The target is a DUF6461 domain-containing protein from Streptomycetaceae.

Target sequence: MQTHDGRFDWIDEEDGFYPVLTLIEGITEDETIQRFGGDPSTARLLISEEIYELQAHRSERCGYVGVGITGPVVFALEVVGSTGVVPGILRDLSRGGRCFGIQLGINGGDTVHYAVDGGLVVYEEPYGPVTPLNDGDPRWNPAWCQGLIDIDDPTELWGPKLFLLAERVMNVVIERSWFTRPLRTVELPDTVGFMNTPAWDIP

Starting minibinder sequence: MDREEELLRAADEVEESLRKSGLEVERERPSKRRKKSDSVVLSVRLKNNRRYTLSVYIYLDKKGRVRVQPELSPRPPPRR

Structure prediction before any mutation:
């Protein structure tokens, strides 16, 4: 039985590729940038290689987010930085709609995030015994995970399965071109300044 | 400059910047579990969230560029 369709196998083949991808429904590209803490008027069309080069000359205080649209959904890609994993940012991005995010970690600590209209619904690492993504919150549909996450197969490809999950949750088709083409990209100027704030609270 | 020396210098600069910002930062000891031997990991303790560790990875990519990547771990930090 096939547990994935192979479309995202390239993710595991990309060396040094540890993105945060956030899918947002209910707000615009400009609103998305603003809620990430960026200024839409400063956007430049950049590809990932250009972003890596920019970070090489910057401090840890700077991140970057590139955005685009697929139907009613905004996608936000961070090839460096991790602003999209901050609980307060996720709540803000979800106000007026919902958002789904994944982080592919350097040490294989991938995480999944889901927020609806200011409320954080899922925030966990879907490794091994993570089947509790269905924790009983009625805003989470446990059927989204059926056949994708198998805690009994440690050789499974986490990244590709999380991208398939993102497609099911947000009803989108994720294209490889999102990761290779120029995106409207802004600098996020102070990713450290909120680390000691309530934005990181998870009750 | 030696790649290891460049990495360590970059990590020292990042660590100093985080500490000057008032964050509690510890440099992790190299681990047998961590397979990427060309990286430095800084653990940042979040003020009001002891359930999660913020790990800042400093490493050199294939082109020799310093990369700094913060990652949130939902696992609780070790007790102190």
């Amino acid at each position: 039985m096939q547990t994935h369709d192979g479309r995202f196998d390239w993710i595991d083949e990309e060396d040094g590729f540890y993105p945060v991808l956030t899918l947002i429904e209910g707000i615009t590209e400009d609103e998305t940038i603003q809620r990430f803490g960026g200024d839409p008027s400063t956007a430049r069309l950049l590809i990932s290689e250009e972003i890596y080069e920019l970070q090489a000359h910057r401090s840890e205080r700077c991140g970057y987010v590139g955005v685009g649209i697929t139907g009613p959904v905004v996608f936000a890609l961070e090839v460096v930085g991790s602003t999209g994993v901050v609980p307060g940012i996720l709540r803000d991005l979800s106000r007026g709609g919902r958002c789904f995010g994944i982080q592919l970690g350097i040490n294989g600590g991938d995480t999944v995030h889901y927020a609806v209209d200011g409320g954080l619904v899922v925030y966990e690492e879907p490794y091994g015994p993570v089947t509790p993504l269905n924790d009983g919150d009625p805003r989470w549909n446990p059927a989204w995970c059926q056949g994708l996450i198998d805690i009994d197969d440690p050789t499974e490809l986490w990244g590709p399965k999380l991208f398939l999950l993102a497609e099911r949750v947000m009803n989108v088709v994720i294209e490889r071109s999102w990761f290779t083409r120029p995106l409207r990209t802004v600098e996020l100027p102070d990713t450290v300044g909120f680390m000691n704030t309530p934005a990181w609270d998870i009750p | 400059m030696d790649r290891e020396e460049e990495l360590l210098r970059a990590a020292d600069e990042v660590e100093e910047s985080l500490r000057k910002s008032g964050l509690e930062v510890e440099r992790e000891r190299p681990s047998k579990r961590r397979k990427k031997s060309d990286s430095v990991v800084l653990s940042v303790r979040l003020k009001n969230n002891r359930r999660y560790t913020l790990s800042v990875y400093i490493y050199l990519d294939k082109k020799g560029r310093v990369r700094v990547q913060p990652e949130l771990s939902p696992r609780p930090p070790p007790r102190r």

All the structures and binding outcomes that follow come from prediction, and none has been measured.

## Round 1: position 71

The binder's first substitution, E to D at position 71, leaves predicted affinity essentially unchanged. From strand 4, E71 lies against target Q103, G105 and I106 and hydrogen bonds to the I106 backbone. The shorter aspartate keeps the negative charge but reaches only I106, so the other contacts appear dispensable here. The starting design remains the reference.

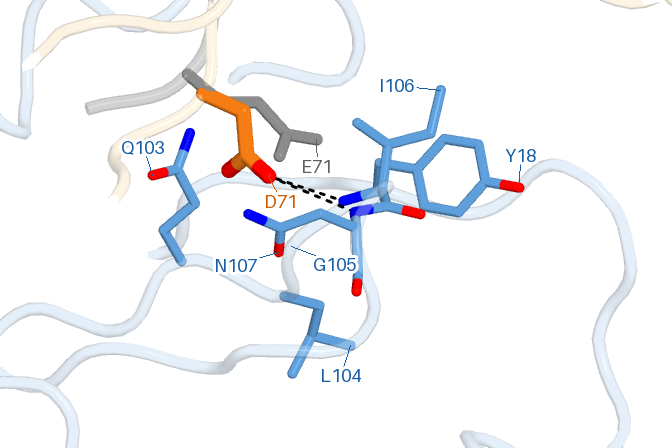
E to D at position 71, with the old side chain gray, the new one orange and target residues, including Q103, G105 and I106, blue. Dashes in these pictures mark polar contacts in a single prediction; only those that persist from model to model count as bonds in the text.

## Round 2: position 59

Changing Y to P at position 59 is expected to reduce affinity. Both residues touch target I106 from strand 3, so the contacts alone do not explain the loss. Proline offers less surface than an aromatic ring and lacks the backbone NH used in strand pairing, either of which could matter. The reference keeps tyrosine.

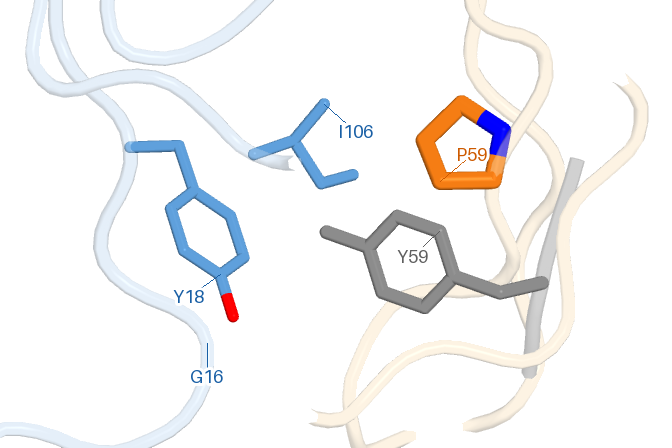
Y to P at position 59, near target G16, Y18 and I106.

## Round 3: position 36

With K to M at position 36, the design is level with the reference by the score. The loop lysine only grazes target Y18 and I106, whereas the nonpolar methionine settles against I106. Elsewhere, binder L46 loses contact with target M195 and binder P70 gains it. The rearrangement brings no evident benefit and is not retained.

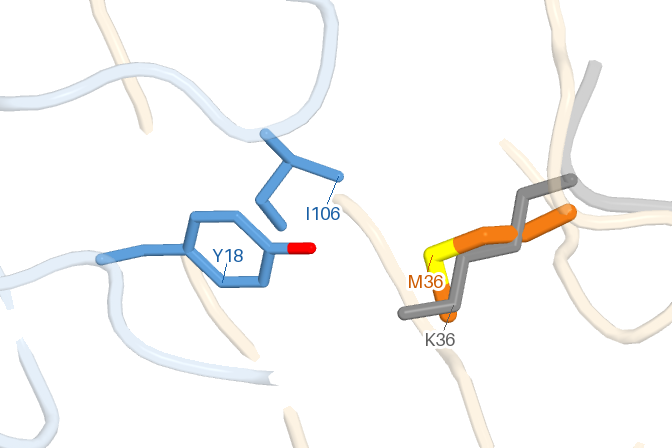
K to M at position 36, beside target Y18 and I106.

## Round 4: positions 22, 59 and 65

Three substitutions enter together: G to H at position 22, Y to T at position 59 and R to L at position 65. The combination is inferior by the score and is discarded.

Binder R65, on strand 4, forms salt bridges with target E49 and E53. Leucine still rests against that helix but cannot pair with its charges. Binder T59 largely withdraws from target I106, while position 22 remains marginal to target N196. Lost charge pairing and lost aromatic surface are both plausible causes.

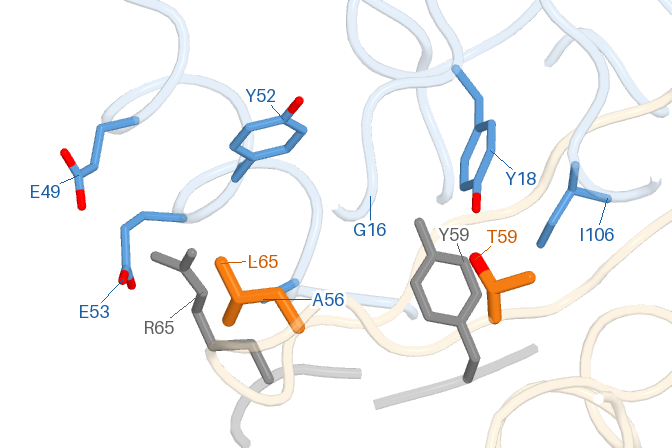
R to L at position 65 and Y to T at position 59, with target E49, E53, A56 and I106.

## Round 5: position 54

No appreciable change in affinity is predicted for L to F at position 54. On strand 3, leucine contacts target M195, and the larger ring extends to target W200 as well. However, binder N49 loses its hydrogen bond to the W200 backbone, and binder V14 and V68 leave target E60. Gains and losses may cancel, and the reference stands.

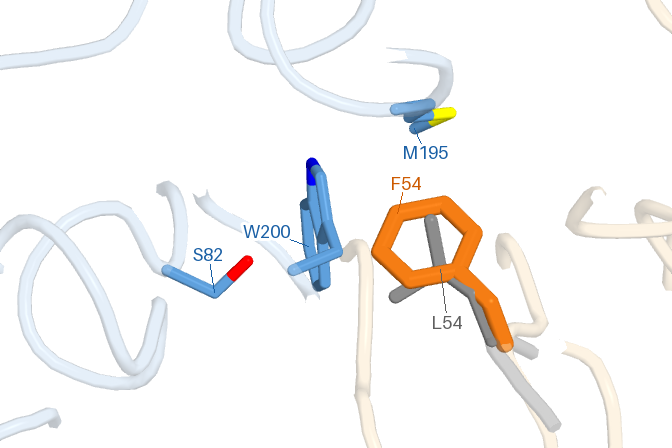
L to F at position 54, near target M195 and W200.

## Round 6: positions 23, 52 and 67

This round combines L to R at position 23, Y to A at position 52 and R to N at position 67. Together they are expected to reduce affinity, and none is kept.

Binder R23 trades nonpolar contact with target M195 for hydrogen bonds to its backbone and to target N196. Alanine removes the loop ring that lay against target Y123 and I202. The short N67 loses arginine's hydrogen bond to the target G16 backbone and its contact with the target's own Y52. The whole binder also shifts, making individual effects hard to separate.

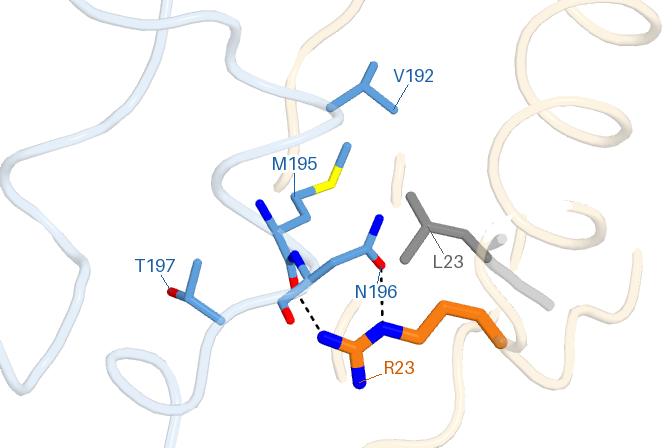
L to R at position 23, with target V192, M195 and N196.

## Round 7: position 70

Substituting P to R at position 70 is expected to enhance affinity. The strand 4 proline sits against target G81, with a backbone hydrogen bond to target S82. Arginine instead hydrogen bonds to target T191 and the E60 backbone and lies along target M195, while its own backbone bonds to target Q103.

A long side chain with a hydrogen-donating tip probably suits this site because it reaches acceptors that proline cannot. Restoring a backbone NH may also help the strand. This design becomes the reference.

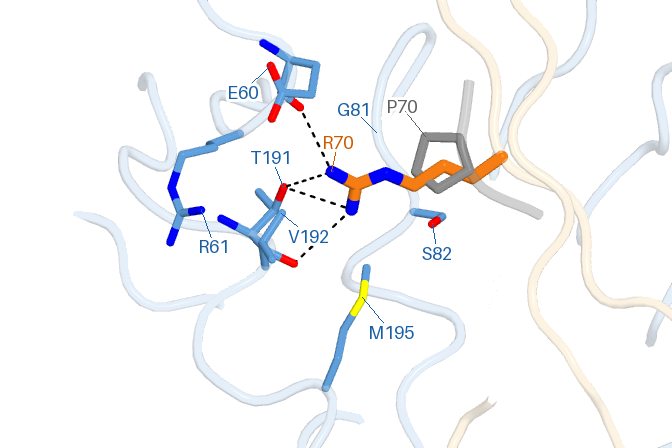
P to R at position 70, among target E60, G81, S82, T191 and M195.

## Round 8: position 23

On the new reference, L to F at position 23 is inferior by the score. The ring preserves this loop's contact with target M195 and adds target N196. Yet binder L18 separates from target V192, and binder R70 loses its bonds to the backbones of target E60 and T191. The extra bulk seems to disturb neighboring contacts, and leucine stays.

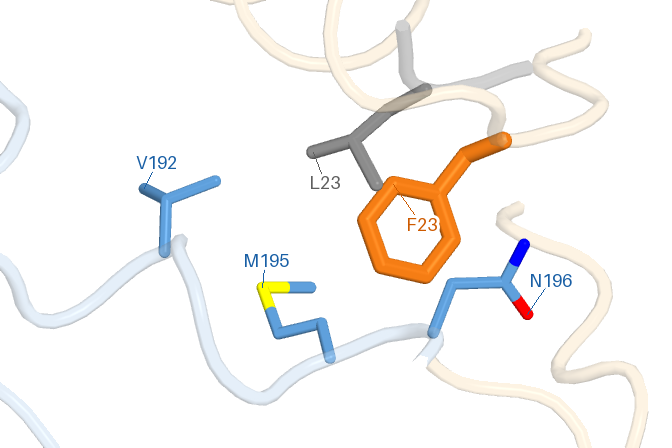
L to F at position 23, beside target V192, M195 and N196.

## Round 9: positions 69, 74 and 79

The substitutions are Q to I at position 69, P to F at position 74 and R to I at position 79. Affinity is expected to fall, so the reference is unchanged.

On strand 4, isoleucine retains contact with target Y18 but cannot replace glutamine's hydrogen bond to the target V79 backbone. Binder position 74 exchanges target E125 for Y123, and binder position 79 has no lasting contact in either form. The missing hydrogen bond may contribute, although this round does not isolate it.

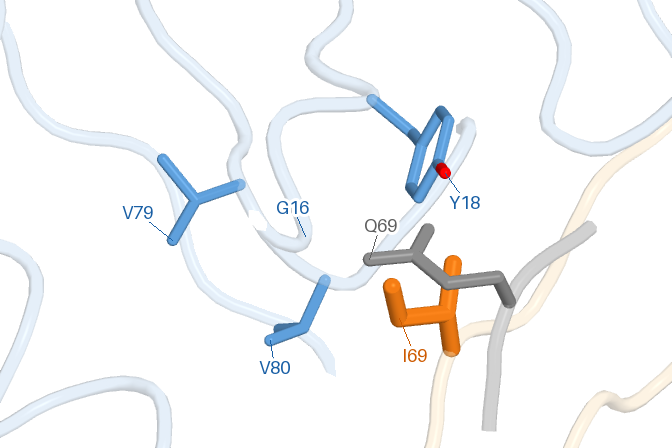
Q to I at position 69, near target Y18, V79 and V80.

## Round 10: position 74

By the score, P to Y at position 74 is inferior to the reference. The loop proline rests against target E125, but tyrosine finds no consistent partner, and binder G22 loses its backbone bond to target N196. As the preceding round also suggests, a compact, rigid residue may fit this loop better than an aromatic one. Proline is retained.

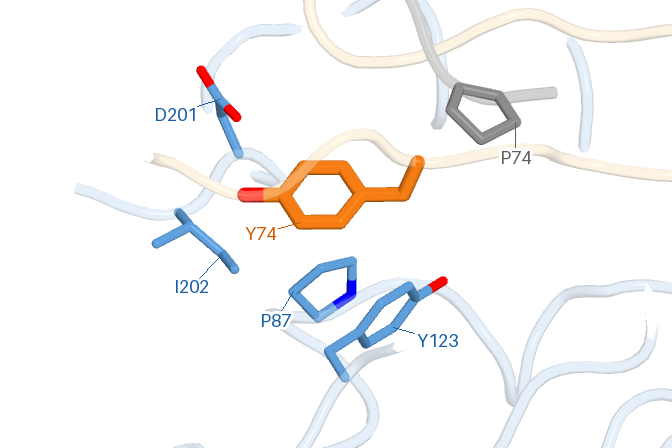
P to Y at position 74, with the old binder overlaid on the new pose and target P87, Y123, D201 and I202 shown.

## Round 11: positions 21, 49 and 63

Next come S to E at position 21, N to I at position 49 and K to R at position 63. The set is expected to reduce affinity and is not carried forward.

On helix 1, glutamate turns serine's hydrogen bond with target R61 into a salt bridge, but brings negative charge close to target D190. Binder I49 touches target W200 without asparagine's bond to its backbone. Binder R63 preserves the salt bridge to target E49. Repulsion or the lost hydrogen bond could outweigh the new charge pair.

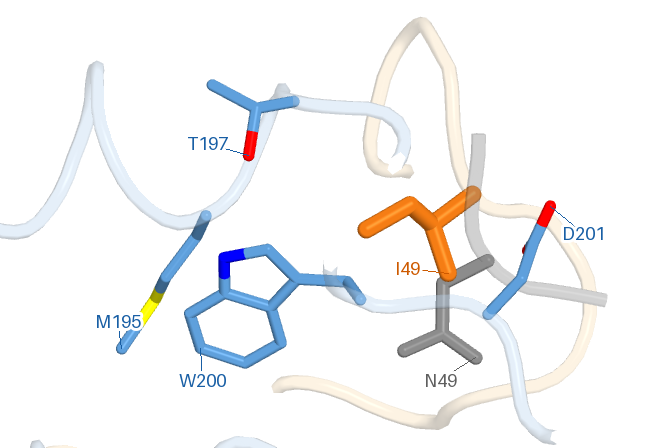
N to I at position 49, with the old binder overlaid on the new pose and target M195, T197 and W200 shown.

## Round 12: positions 55, 72 and 78

This round introduces S to Y at position 55, L to I at position 72 and P to L at position 78. The result is superior by the score, and all three pass into the reference.

Of these, only binder position 72, on strand 4, steadily contacts the target. Leucine touches target V85, T111, Y123 and W200. Isoleucine keeps V85 and W200 and gains a backbone hydrogen bond to target Q103 as binder R70 loses its own. Binder K47 and N48 also meet target N196 and P198, respectively. Beta-branched isoleucine may favor the strand conformation, but the other substitutions could act through the fold, so credit belongs to the group.

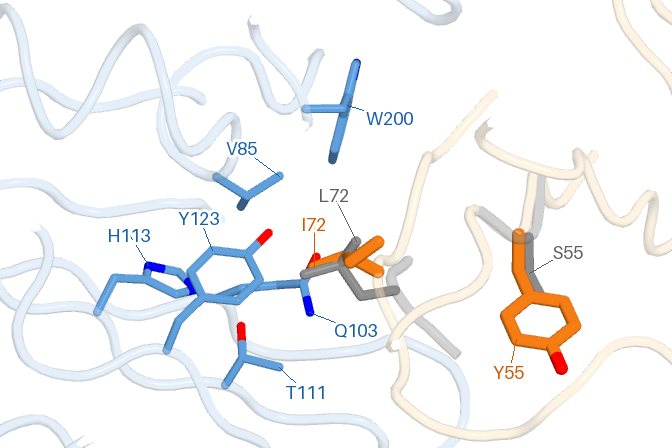
L to I at position 72 and S to Y at position 55, with target V85, Q103, Y123 and W200.

## Round 13: position 69

Made alone, Q to I at position 69 is expected to reduce affinity sharply. In this reference, glutamine both lies against target Y18 and hydrogen bonds to its backbone. Isoleucine keeps only the packing, and binder E71 loses a bond to the target G109 backbone. Consistent with round 9, the site appears to need a polar group that can engage the target's main chain. Glutamine remains.

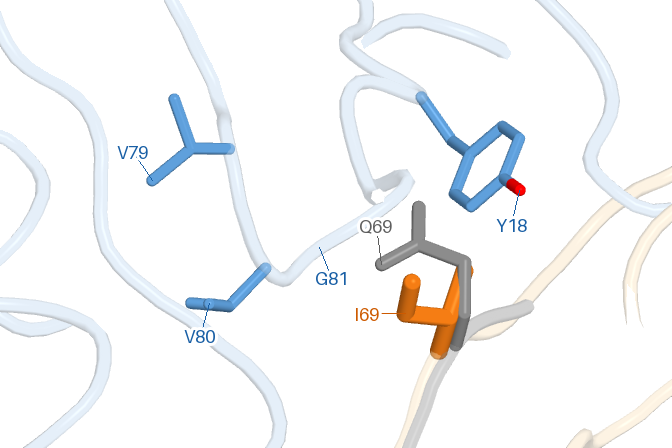
Q to I at position 69, beside target Y18, V79, V80 and G81.

## Round 14: position 23

Applied to the current reference, L to F at position 23 is far inferior by the score and is dropped. Contact with target M195 survives, but helix 1 of the binder loosens: S17 and S21 lose hydrogen bonds to target E60 and R61, respectively, and L18 again leaves target V192. The ring probably crowds the space needed to seat this helix.

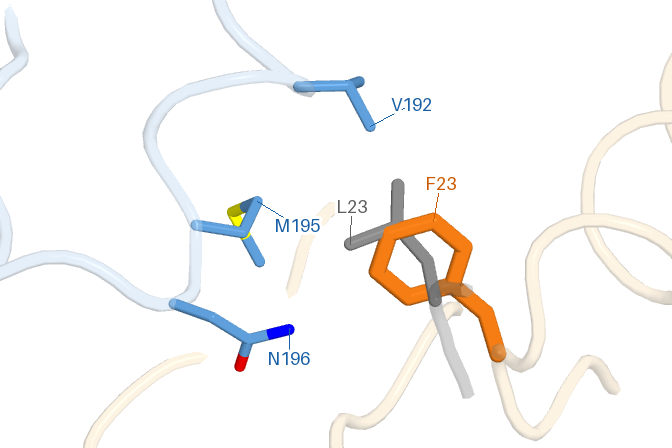
L to F at position 23, with target V192, M195 and N196.

## Round 15: position 52

A reduction in affinity is expected from Y to S at position 52. The binder's tyrosine lies against target Y123 and I202 and hydrogen bonds to the Y123 backbone. Serine keeps a hydroxyl but only brushes I202, and added contacts from binder P74 evidently do not compensate. Like the alanine of round 6, it seems too small for this site. The reference holds.

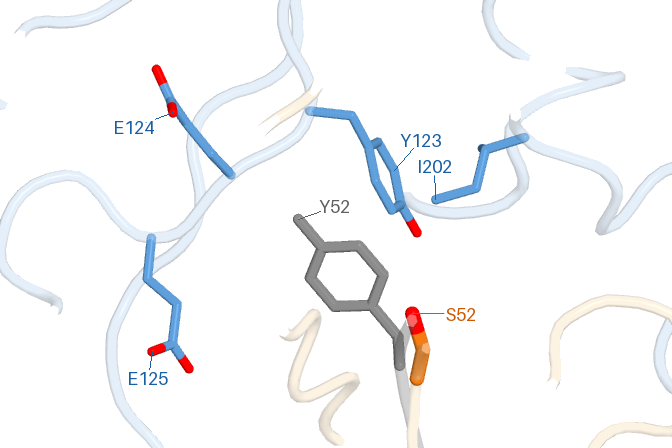
Y to S at position 52, near target Y123, E125 and I202.

## The resulting design

The best design is that of round 12, with R70, Y55, I72 and L78 replacing the starting residues. It is far superior to the start by the score, and its interface is predicted with confidence.

Final sequence: MDREEELLRAADEVEESLRKSGLEVERERPSKRRKKSDSVVLSVRLKNNRRYTLYVYIYLDKKGRVRVQREISPRPPLRR

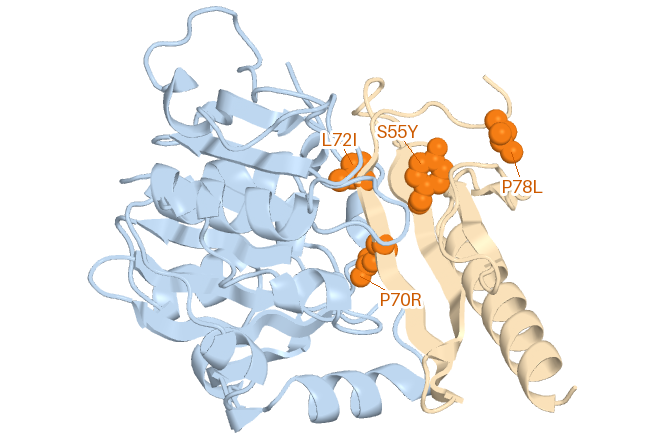
The final complex, with the target pale blue, the binder pale orange and the side chains that differ from the start as orange spheres.

The predictions favor a binder whose strand 4 combines polar reach with nonpolar packing. Glutamine at position 69 bonds to the target backbone, arginine at 70 reaches target T191, and isoleucine at 72, tested only in combination, meets target V85 and W200. Binder K63 and R65 supply positive charge opposite target E49 and E53, though neither is tested alone.

Around this strand, the favored binder residues are leucine at 23 against target M195, tyrosine at 52 against target Y123 and I202, tyrosine at 59 against target I106, and proline at 74 beside target E125. Positions 36, 54 and 71 tolerate the replacements tried, without predicted gain.

The changes to avoid are phenylalanine at 23, isoleucine at 69, small residues at 52, proline at 59 and aromatic rings at 74. Added bulk is a poor trade in these models when it displaces the hydrogen bonds around it.